# Reshaping an antibody interface around a pair of prolines

A proline, the second of two in a row, sits at the centre of this site on a DUF2249 domain-containing protein from Natrinema. It ends a loop and leads into a helix bearing both leucines and glutamates. The binder is an antibody Fv.

Target sequence: MQSPASIVDRTDAPDDRQTETIDVRSAGPPEPLQRTLETLVDLPDETVLVQRNDRVPQFLFPKLDDRGYSYETVERDDDVVTVIWRV

Starting design: VH: QVQLVQSGAEVKKPGASVKVSCKAFGYTFTKLIIHWVRQAPGQGLEWVGWIIPSSGITNYAQKFQGRVTMTRDTSISTAYMELSRLRSDDTAVYYCARQNLSINAFDIWGQGTMVTVSS VL: DIQMTQSPSSVSASVGDRVTIACRASESIGSYLNWYQQRPGKAPQLLIYAASSLHSGVPSRFSGSGSGTDFTLTINSLQPEDFATYYCQQFYSTNITFGGGTKLEIK

The two are predicted to dock like this:
């Protein structure tokens, strides 16, 4: 089994897909929301998006729900990671 | 150069609505965030909300939730703020400001629009 | 919402003086703190972003410091054009808040 990102394996996300990562830890609101949603518009359905943030992106979750995405957030010592995918 | 130009002063009666415009020049309107900030005479700055011009997504301060609507028309690079059910304490200068995403600050402000609500 | 408290609310000073303005956040905001200057009758202008970074074109007599909850704007060798009102602003929360302002008056 291969996992290009060990964090995906800690979630219910598919572990056999390509991943793309965005890092928004230095961005102020609402830039993390804007960048994440813009990235998802162009993302192939088979690609998992990994967002690195400095906090839980609570404003993002309703927008993901509205757009039919699955997601899971993992809090780590140095960041907060949200893994986003389509079923 | 880069600037935000707002519509002219308004005089309104209590209970009316006002719609202020903010036209962007010198940059790609859909790339940056527009905020609205007001200032009552002799008072400090009060944030009203923001709009993401590319998507139309908005967020409003709790105080204005239910009375403010922010919109934009990307074809003319213009943001709008509409405030309804006006009261005398809505008398203020209303500013639009651009969030520069590389520094996360309001680096360009409109000239302000005086809205007077007289009872 | 994150409360921003500025002190003092006003200060009288002379040209050439050093002035310090404080801003306190009700919770940690890291370095997500900006300072604006507003001259009478004008729109605010950005001075400092990210707590300590000078915006382009701002004179070096302005400086910002602090992180977390306690922040300071310092003006060294006050000039006539510096008599204005100064606002801090947190940019940590999705809901933006400003401090109440500090009016700097000529003595």

All structures and outcomes here are computed, and none has been confirmed by experiment. The prefixes H: and L: mark the binder's heavy and light chains, and unprefixed residues belong to the target. Numbering is sequential along each chain. Each mutant is built on the working design, the best so far.

## 1. H:Lys31Gln/L:Thr94Lys

H:Lys31 in CDR-H1 only grazes Gln34, while L:Thr94 in CDR-L3 rests against Phe59. In predicted binding, the advantage goes to the working design by a wide margin.

The mutant has no reliable pose, so its contacts are unknown. A charged lysine may suit the aromatic Phe59 poorly, but either mutation could be responsible.

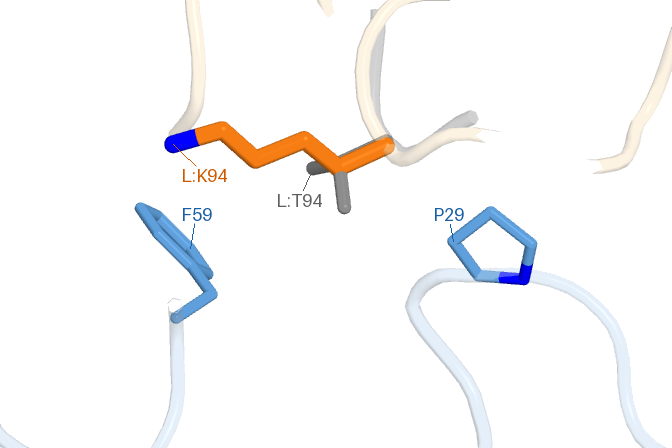
L:Thr94Lys near Pro29 and Phe59, with the old side chain gray, the new one orange and target residues blue. In every panel, a dashed line is a polar contact in that particular model; the description keeps to bonds found in a majority of the models.

## 2. H:Ser54Asp/H:Ile57Pro

In CDR-H2, H:Ser54 hydrogen-bonds to Glu38 and H:Ile57 lies against Lys63. For this mutant, predicted binding deteriorates sharply.

No dependable complex emerges. Aspartate would bring negative charge toward a glutamate, and proline could distort the loop, so both are plausible culprits.

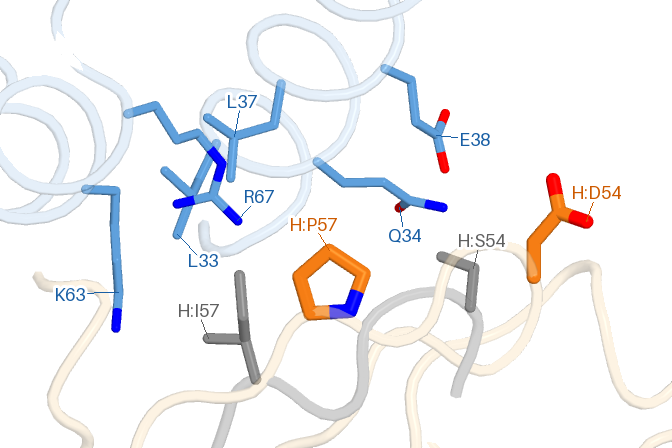
H:Ser54Asp/H:Ile57Pro with Leu37, Glu38 and Lys63.

## 3. H:Ile52Val

H:Ile52 in CDR-H2 nestles among Pro30, Leu33 and Gln34. The computed verdict on valine here is much worse binding.

The mutant cannot be placed with confidence. Valine is just one carbon smaller, which suggests that this spot needs to be filled closely.

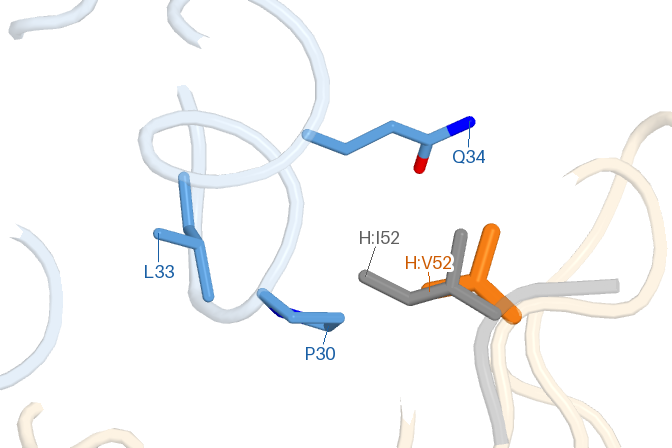
H:Ile52Val with Pro30, Leu33 and Gln34.

## 4. H:Ile57Val/H:Gln99Arg

H:Ile57 touches Lys63, and H:Gln99 in CDR-H3 hydrogen-bonds to the backbone of Pro29. The binder carrying both mutations falls far short of the working design in modelled binding.

Its pose is uncertain. Valine may lose reach, or arginine may be too long for the space beside the target's loop; the pair does not separate these possibilities.

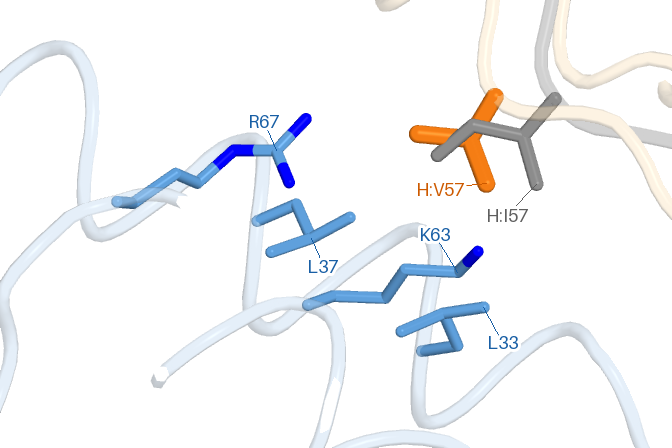
H:Ile57Val with Leu33, Leu37, Lys63 and Arg67.

## 5. H:Leu101Asn/H:Asn104Arg

In CDR-H3, H:Leu101 leans on Glu31 and H:Asn104 hydrogen-bonds to the backbone of Gly28. When these mutations are introduced, the predicted complex is far weaker.

There is no trustworthy structure to inspect. Asparagine may give up useful packing, while arginine may crowd the target's backbone.

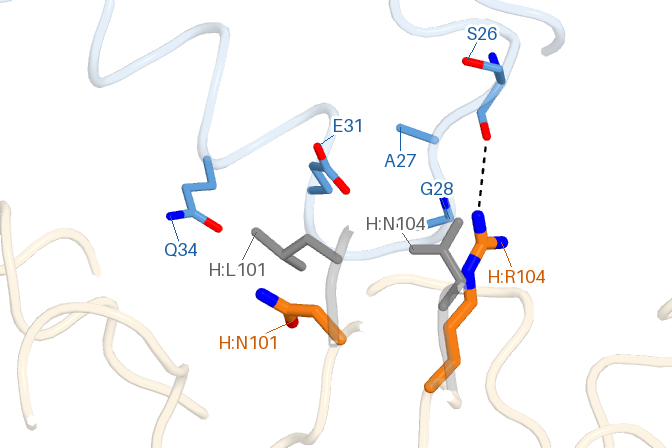
H:Leu101Asn/H:Asn104Arg with Ser26, Gly28 and Glu31.

## 6. H:Ile52Phe

An aromatic ring now replaces the isoleucine that meets Pro30, Leu33 and Gln34. H:Ile52Phe is expected to weaken binding greatly.

Again the pose is unresolved. Since both a smaller and a larger hydrophobic residue fare badly, shape probably matters here as well as hydrophobicity.

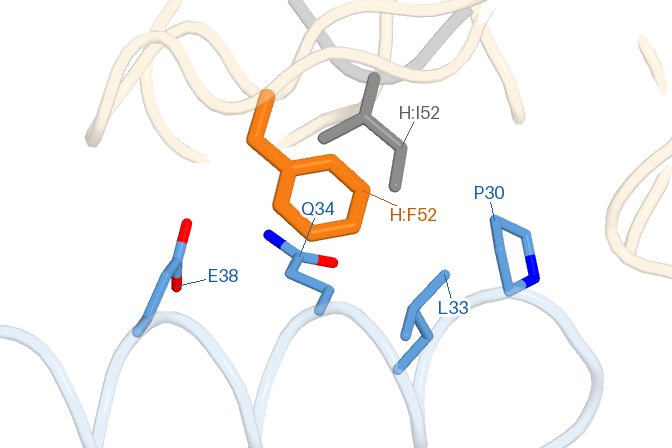
H:Ile52Phe with Pro30, Leu33, Gln34 and Glu38.

## 7. H:Asn59Ile/H:Leu101Lys

H:Asn59 in CDR-H2 sits against the target's Phe59, and H:Leu101 against Glu31. Between mutant and working design, predicted binding plainly favors the working design.

Isoleucine beside a ring and lysine beside an acid both look sensible, yet no convincing pose results. Contacts therefore cannot explain the loss.

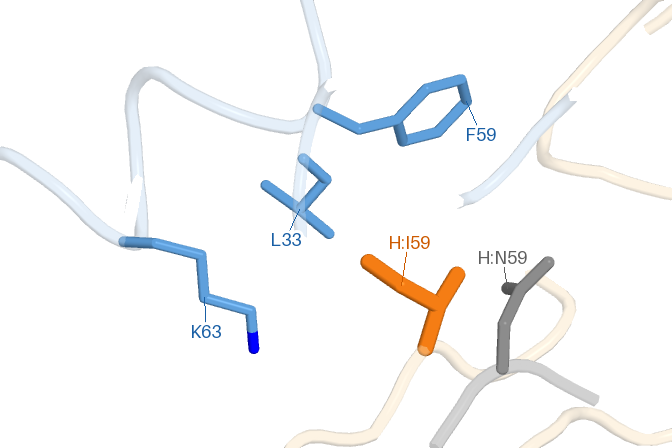
H:Asn59Ile with Leu33, Phe59 and Lys63.

## 8. H:Ser55Leu

H:Ser55 in CDR-H2 makes no lasting contact with the target. With leucine in its place, predicted binding improves greatly.

The new side chain reaches Leu37 and Glu38 on the helix. It probably buries nonpolar surface that serine is too short to cover, including the carbon stem of the glutamate. H:Ser55Leu joins the working design.

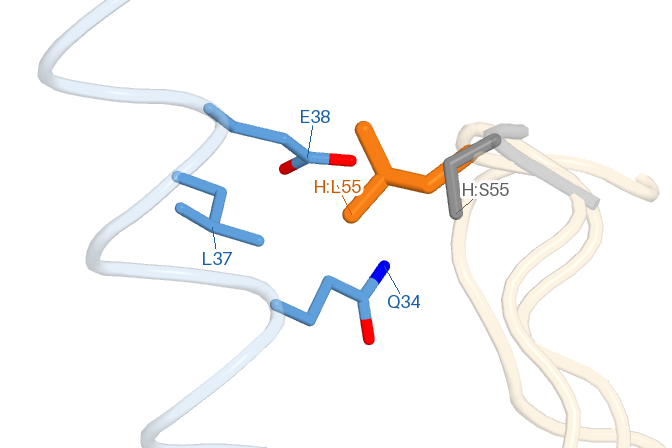
H:Ser55Leu with Gln34, Leu37 and Glu38.

## 9. H:Leu101Thr/L:Tyr32Arg

H:Leu101 rests on Glu31. L:Tyr32 in CDR-L1, hydrogen-bonded to Asp54 and the Arg25 backbone in the starting design, now only brushes those residues, Ser26, Ala27 and Arg55. The computed verdict on the pair is improved binding.

H:Thr101 keeps the Glu31 contact. L:Arg32 forms a salt bridge with Asp54 and hydrogen-bonds to the backbone of Arg25 and Ala27, though it approaches the positive Arg55. Elsewhere, hydrogen bonds appear from the H:Lys31 backbone to Gln34, from H:Gln99 to the Gly28 backbone and from H:Asn104 to the Ser26 backbone.

Arginine's new partners plausibly outweigh the repulsion, but threonine may also contribute. Both mutations are carried forward.

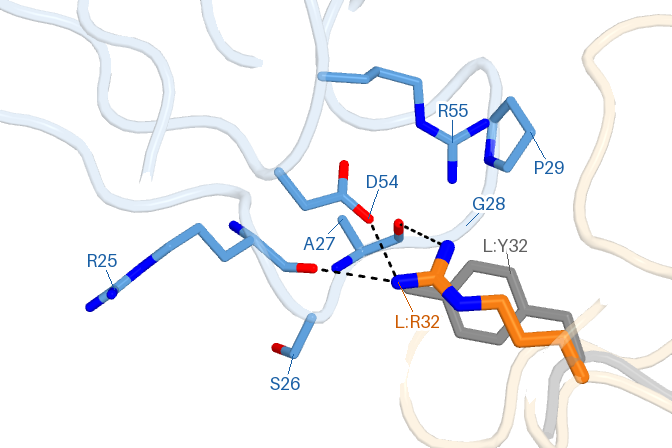
L:Tyr32Arg with Arg25, Ala27, Asp54 and Arg55.

## 10. H:Ile33Arg

H:Ile33 in CDR-H1 presses against Pro30. The binder carrying arginine here is predicted to bind far less well than the working design.

No credible pose remains. A long, charged side chain is probably a poor partner for the nonpolar proline ring, even with Glu31 nearby.

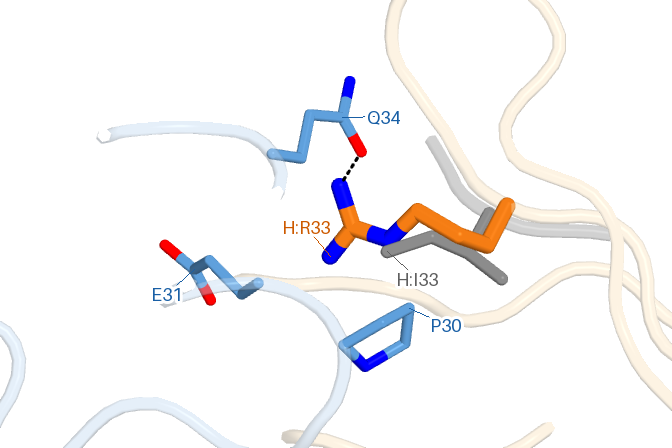
H:Ile33Arg with Pro30, Glu31 and Gln34.

## 11. H:Asn104His/L:Phe91Gly

H:Asn104 hydrogen-bonds to the backbone of Ser26 and Gly28, and L:Phe91 in CDR-L3 lies against Gly28. When both mutations are introduced, the modelled complex is tighter.

Histidine keeps those bonds, settles against Ala27 and Gly28, and adds a hydrogen bond to Glu31. That glutamate also gains packing from H:Ile33 and a hydrogen bond from H:Gln99. L:Gly91 merely skims Gly28 and Pro29.

Removing the phenyl ring may let the target's loop seat better, though neither mutation is tested alone. Both enter the working design.

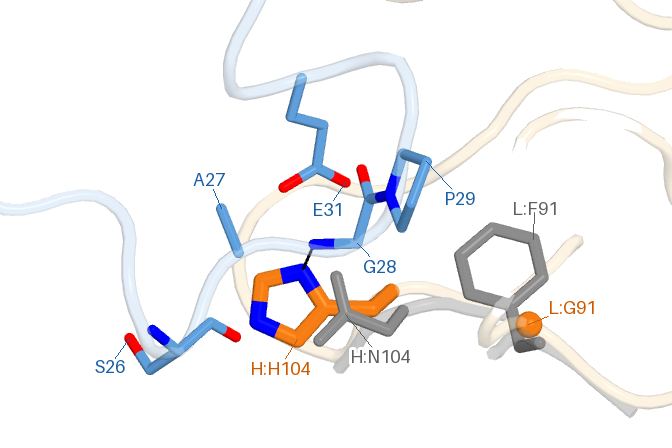
H:Asn104His/L:Phe91Gly with Ser26, Ala27, Gly28 and Glu31.

## 12. H:Ser54Arg/L:Ser93Thr

H:Ser54 hydrogen-bonds to Glu38, while L:Ser93 in CDR-L3 lightly touches Pro29 and Arg55. The mutations are expected to leave binding about as it is.

H:Arg54 lies along Glu38 and forms a salt bridge with Asp42, and L:Thr93 stays peripheral. Packing grows around Glu31 and Gln34, but H:Ile52 leaves Pro30 and the H:Thr30 backbone loses its bond to Gln34. Gains and losses may cancel, and the working design stands.

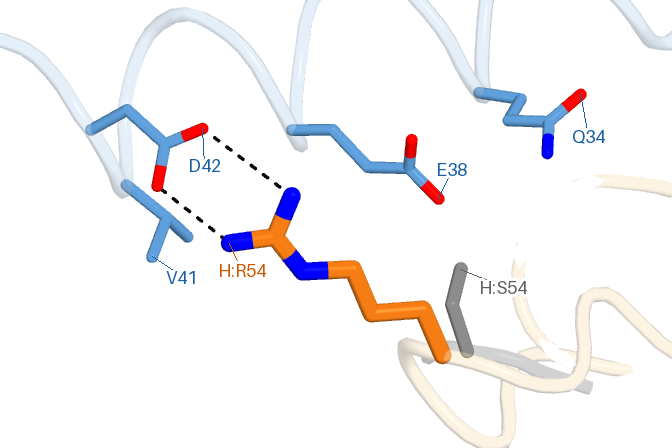
H:Ser54Arg with Gln34, Glu38 and Asp42.

## 13. L:Tyr92Ser/L:Ser93Asp

L:Tyr92 in CDR-L3 rests against Arg55 and hydrogen-bonds to it through its own backbone; L:Ser93 grazes Arg55 and Pro29. Against the working design, predicted binding is roughly a tie.

L:Ser92 loses the packing but keeps the bond, and L:Asp93 only brushes Pro29. A backbone bond can survive a side-chain swap, which may explain the tolerance. Neither mutation is kept.

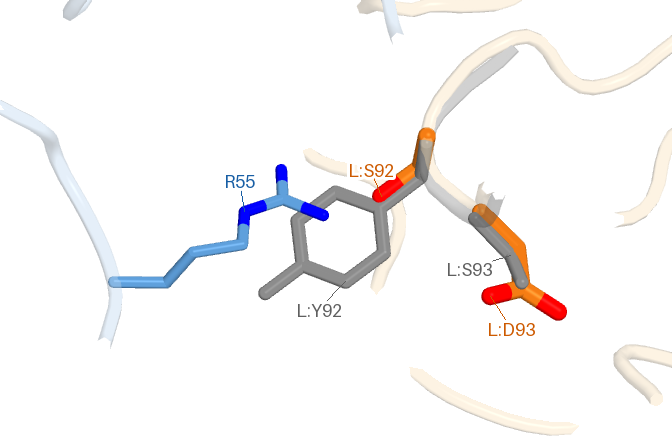
L:Tyr92Ser/L:Ser93Asp with Arg55.

## 14. H:Trp50Val/H:His104Asn

H:Trp50 in CDR-H2 contacts Pro30, and H:His104 engages Ser26, Ala27, Gly28 and Glu31. For this mutant, predicted binding persists nearly unchanged.

Valine still reaches Pro30, while asparagine retains only packing against Gly28. H:Ile33 gains Gln34, but H:Ile52 loses Leu33 and H:Gln99 loses its bond to Glu31.

The contacts do not readily explain a tie, which cautions against crediting histidine alone for mutant 11. The working design is retained.

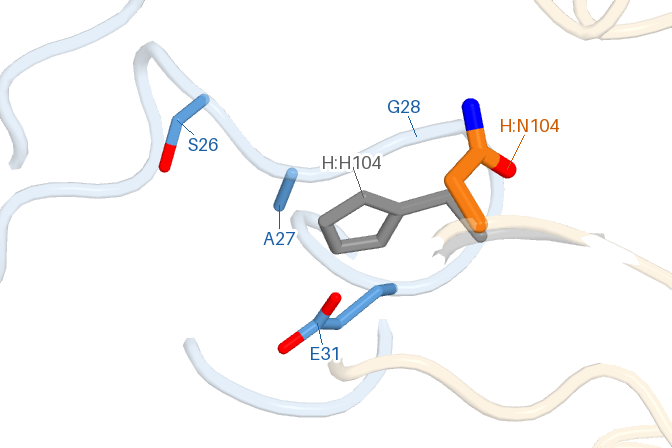
H:His104Asn with Ser26, Ala27, Gly28 and Glu31.

## 15. H:Ile33Val/L:Arg32Glu

H:Ile33 touches Pro30 and Glu31, while L:Arg32 holds Asp54 and the backbone of Arg25 and Ala27. The computed verdict on these mutations is worsened binding.

H:Val33 keeps only Pro30, and L:Glu32 makes no stable contact. H:His104 loses its hydrogen bonds to Gly28 and Glu31, although H:Leu55 picks up Gln34.

Glutamate cannot donate arginine's hydrogen bonds and is probably repelled by Asp54, but the shorter valine may share the blame. Neither mutation is kept.

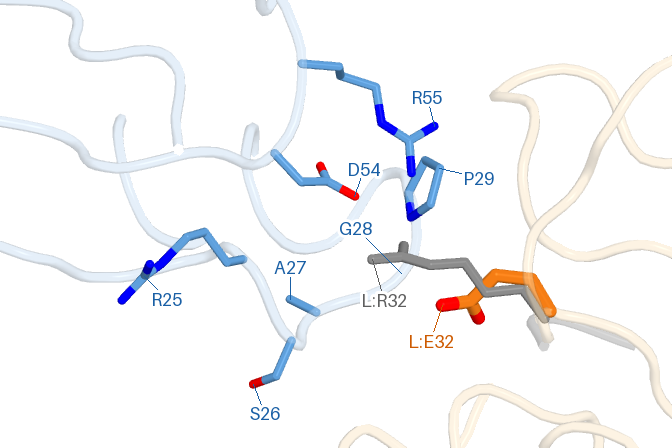
L:Arg32Glu with Arg25, Ala27, Asp54 and Arg55.

## What this target wants from a binder

The best design overall is mutant 11, which carries H:Ser55Leu/H:Leu101Thr/H:Asn104His/L:Tyr32Arg/L:Phe91Gly. Its interface is modelled with confidence, and its predicted binding is far better than the starting design's.

Final design: VH: QVQLVQSGAEVKKPGASVKVSCKAFGYTFTKLIIHWVRQAPGQGLEWVGWIIPSLGITNYAQKFQGRVTMTRDTSISTAYMELSRLRSDDTAVYYCARQNTSIHAFDIWGQGTMVTVSS VL: DIQMTQSPSSVSASVGDRVTIACRASESIGSRLNWYQQRPGKAPQLLIYAASSLHSGVPSRFSGSGSGTDFTLTINSLQPEDFATYYCQQGYSTNITFGGGTKLEIK

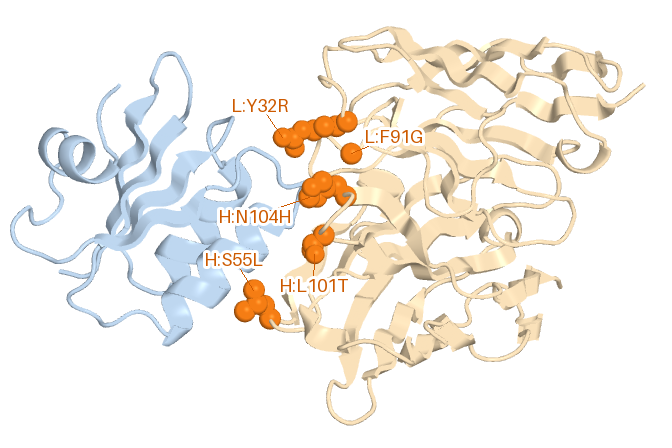
The whole final complex, with the target pale blue, the binder pale orange and side chains that differ from the start as orange spheres.

The predictions favor closely fitted aliphatic side chains over Pro30 and the following helix: H:Ile33 on the proline, H:Ile52 among Pro30, Leu33 and Gln34, and H:Leu55 on Leu37. Single mutations support each choice.

Around the loop from Arg25 to Pro29, they favor hydrogen-bond donors that reach the backbone and a nearby acid: L:Arg32 with Asp54, and H:Gln99 and H:His104 with Glu31. These come with compact neighbours, H:Thr101 and L:Gly91. Because that evidence rests on paired mutations, individual contributions are less certain. H:Trp50, H:Ser54, H:His104, L:Tyr92 and L:Ser93 each tolerate a replacement in at least one pairing.

The predictions argue against valine or phenylalanine at H:52 and arginine at H:33. More tentatively, they disfavor acids facing Glu38 or Asp54, proline at H:57, lysine at L:94, and arginine at H:99 or H:104.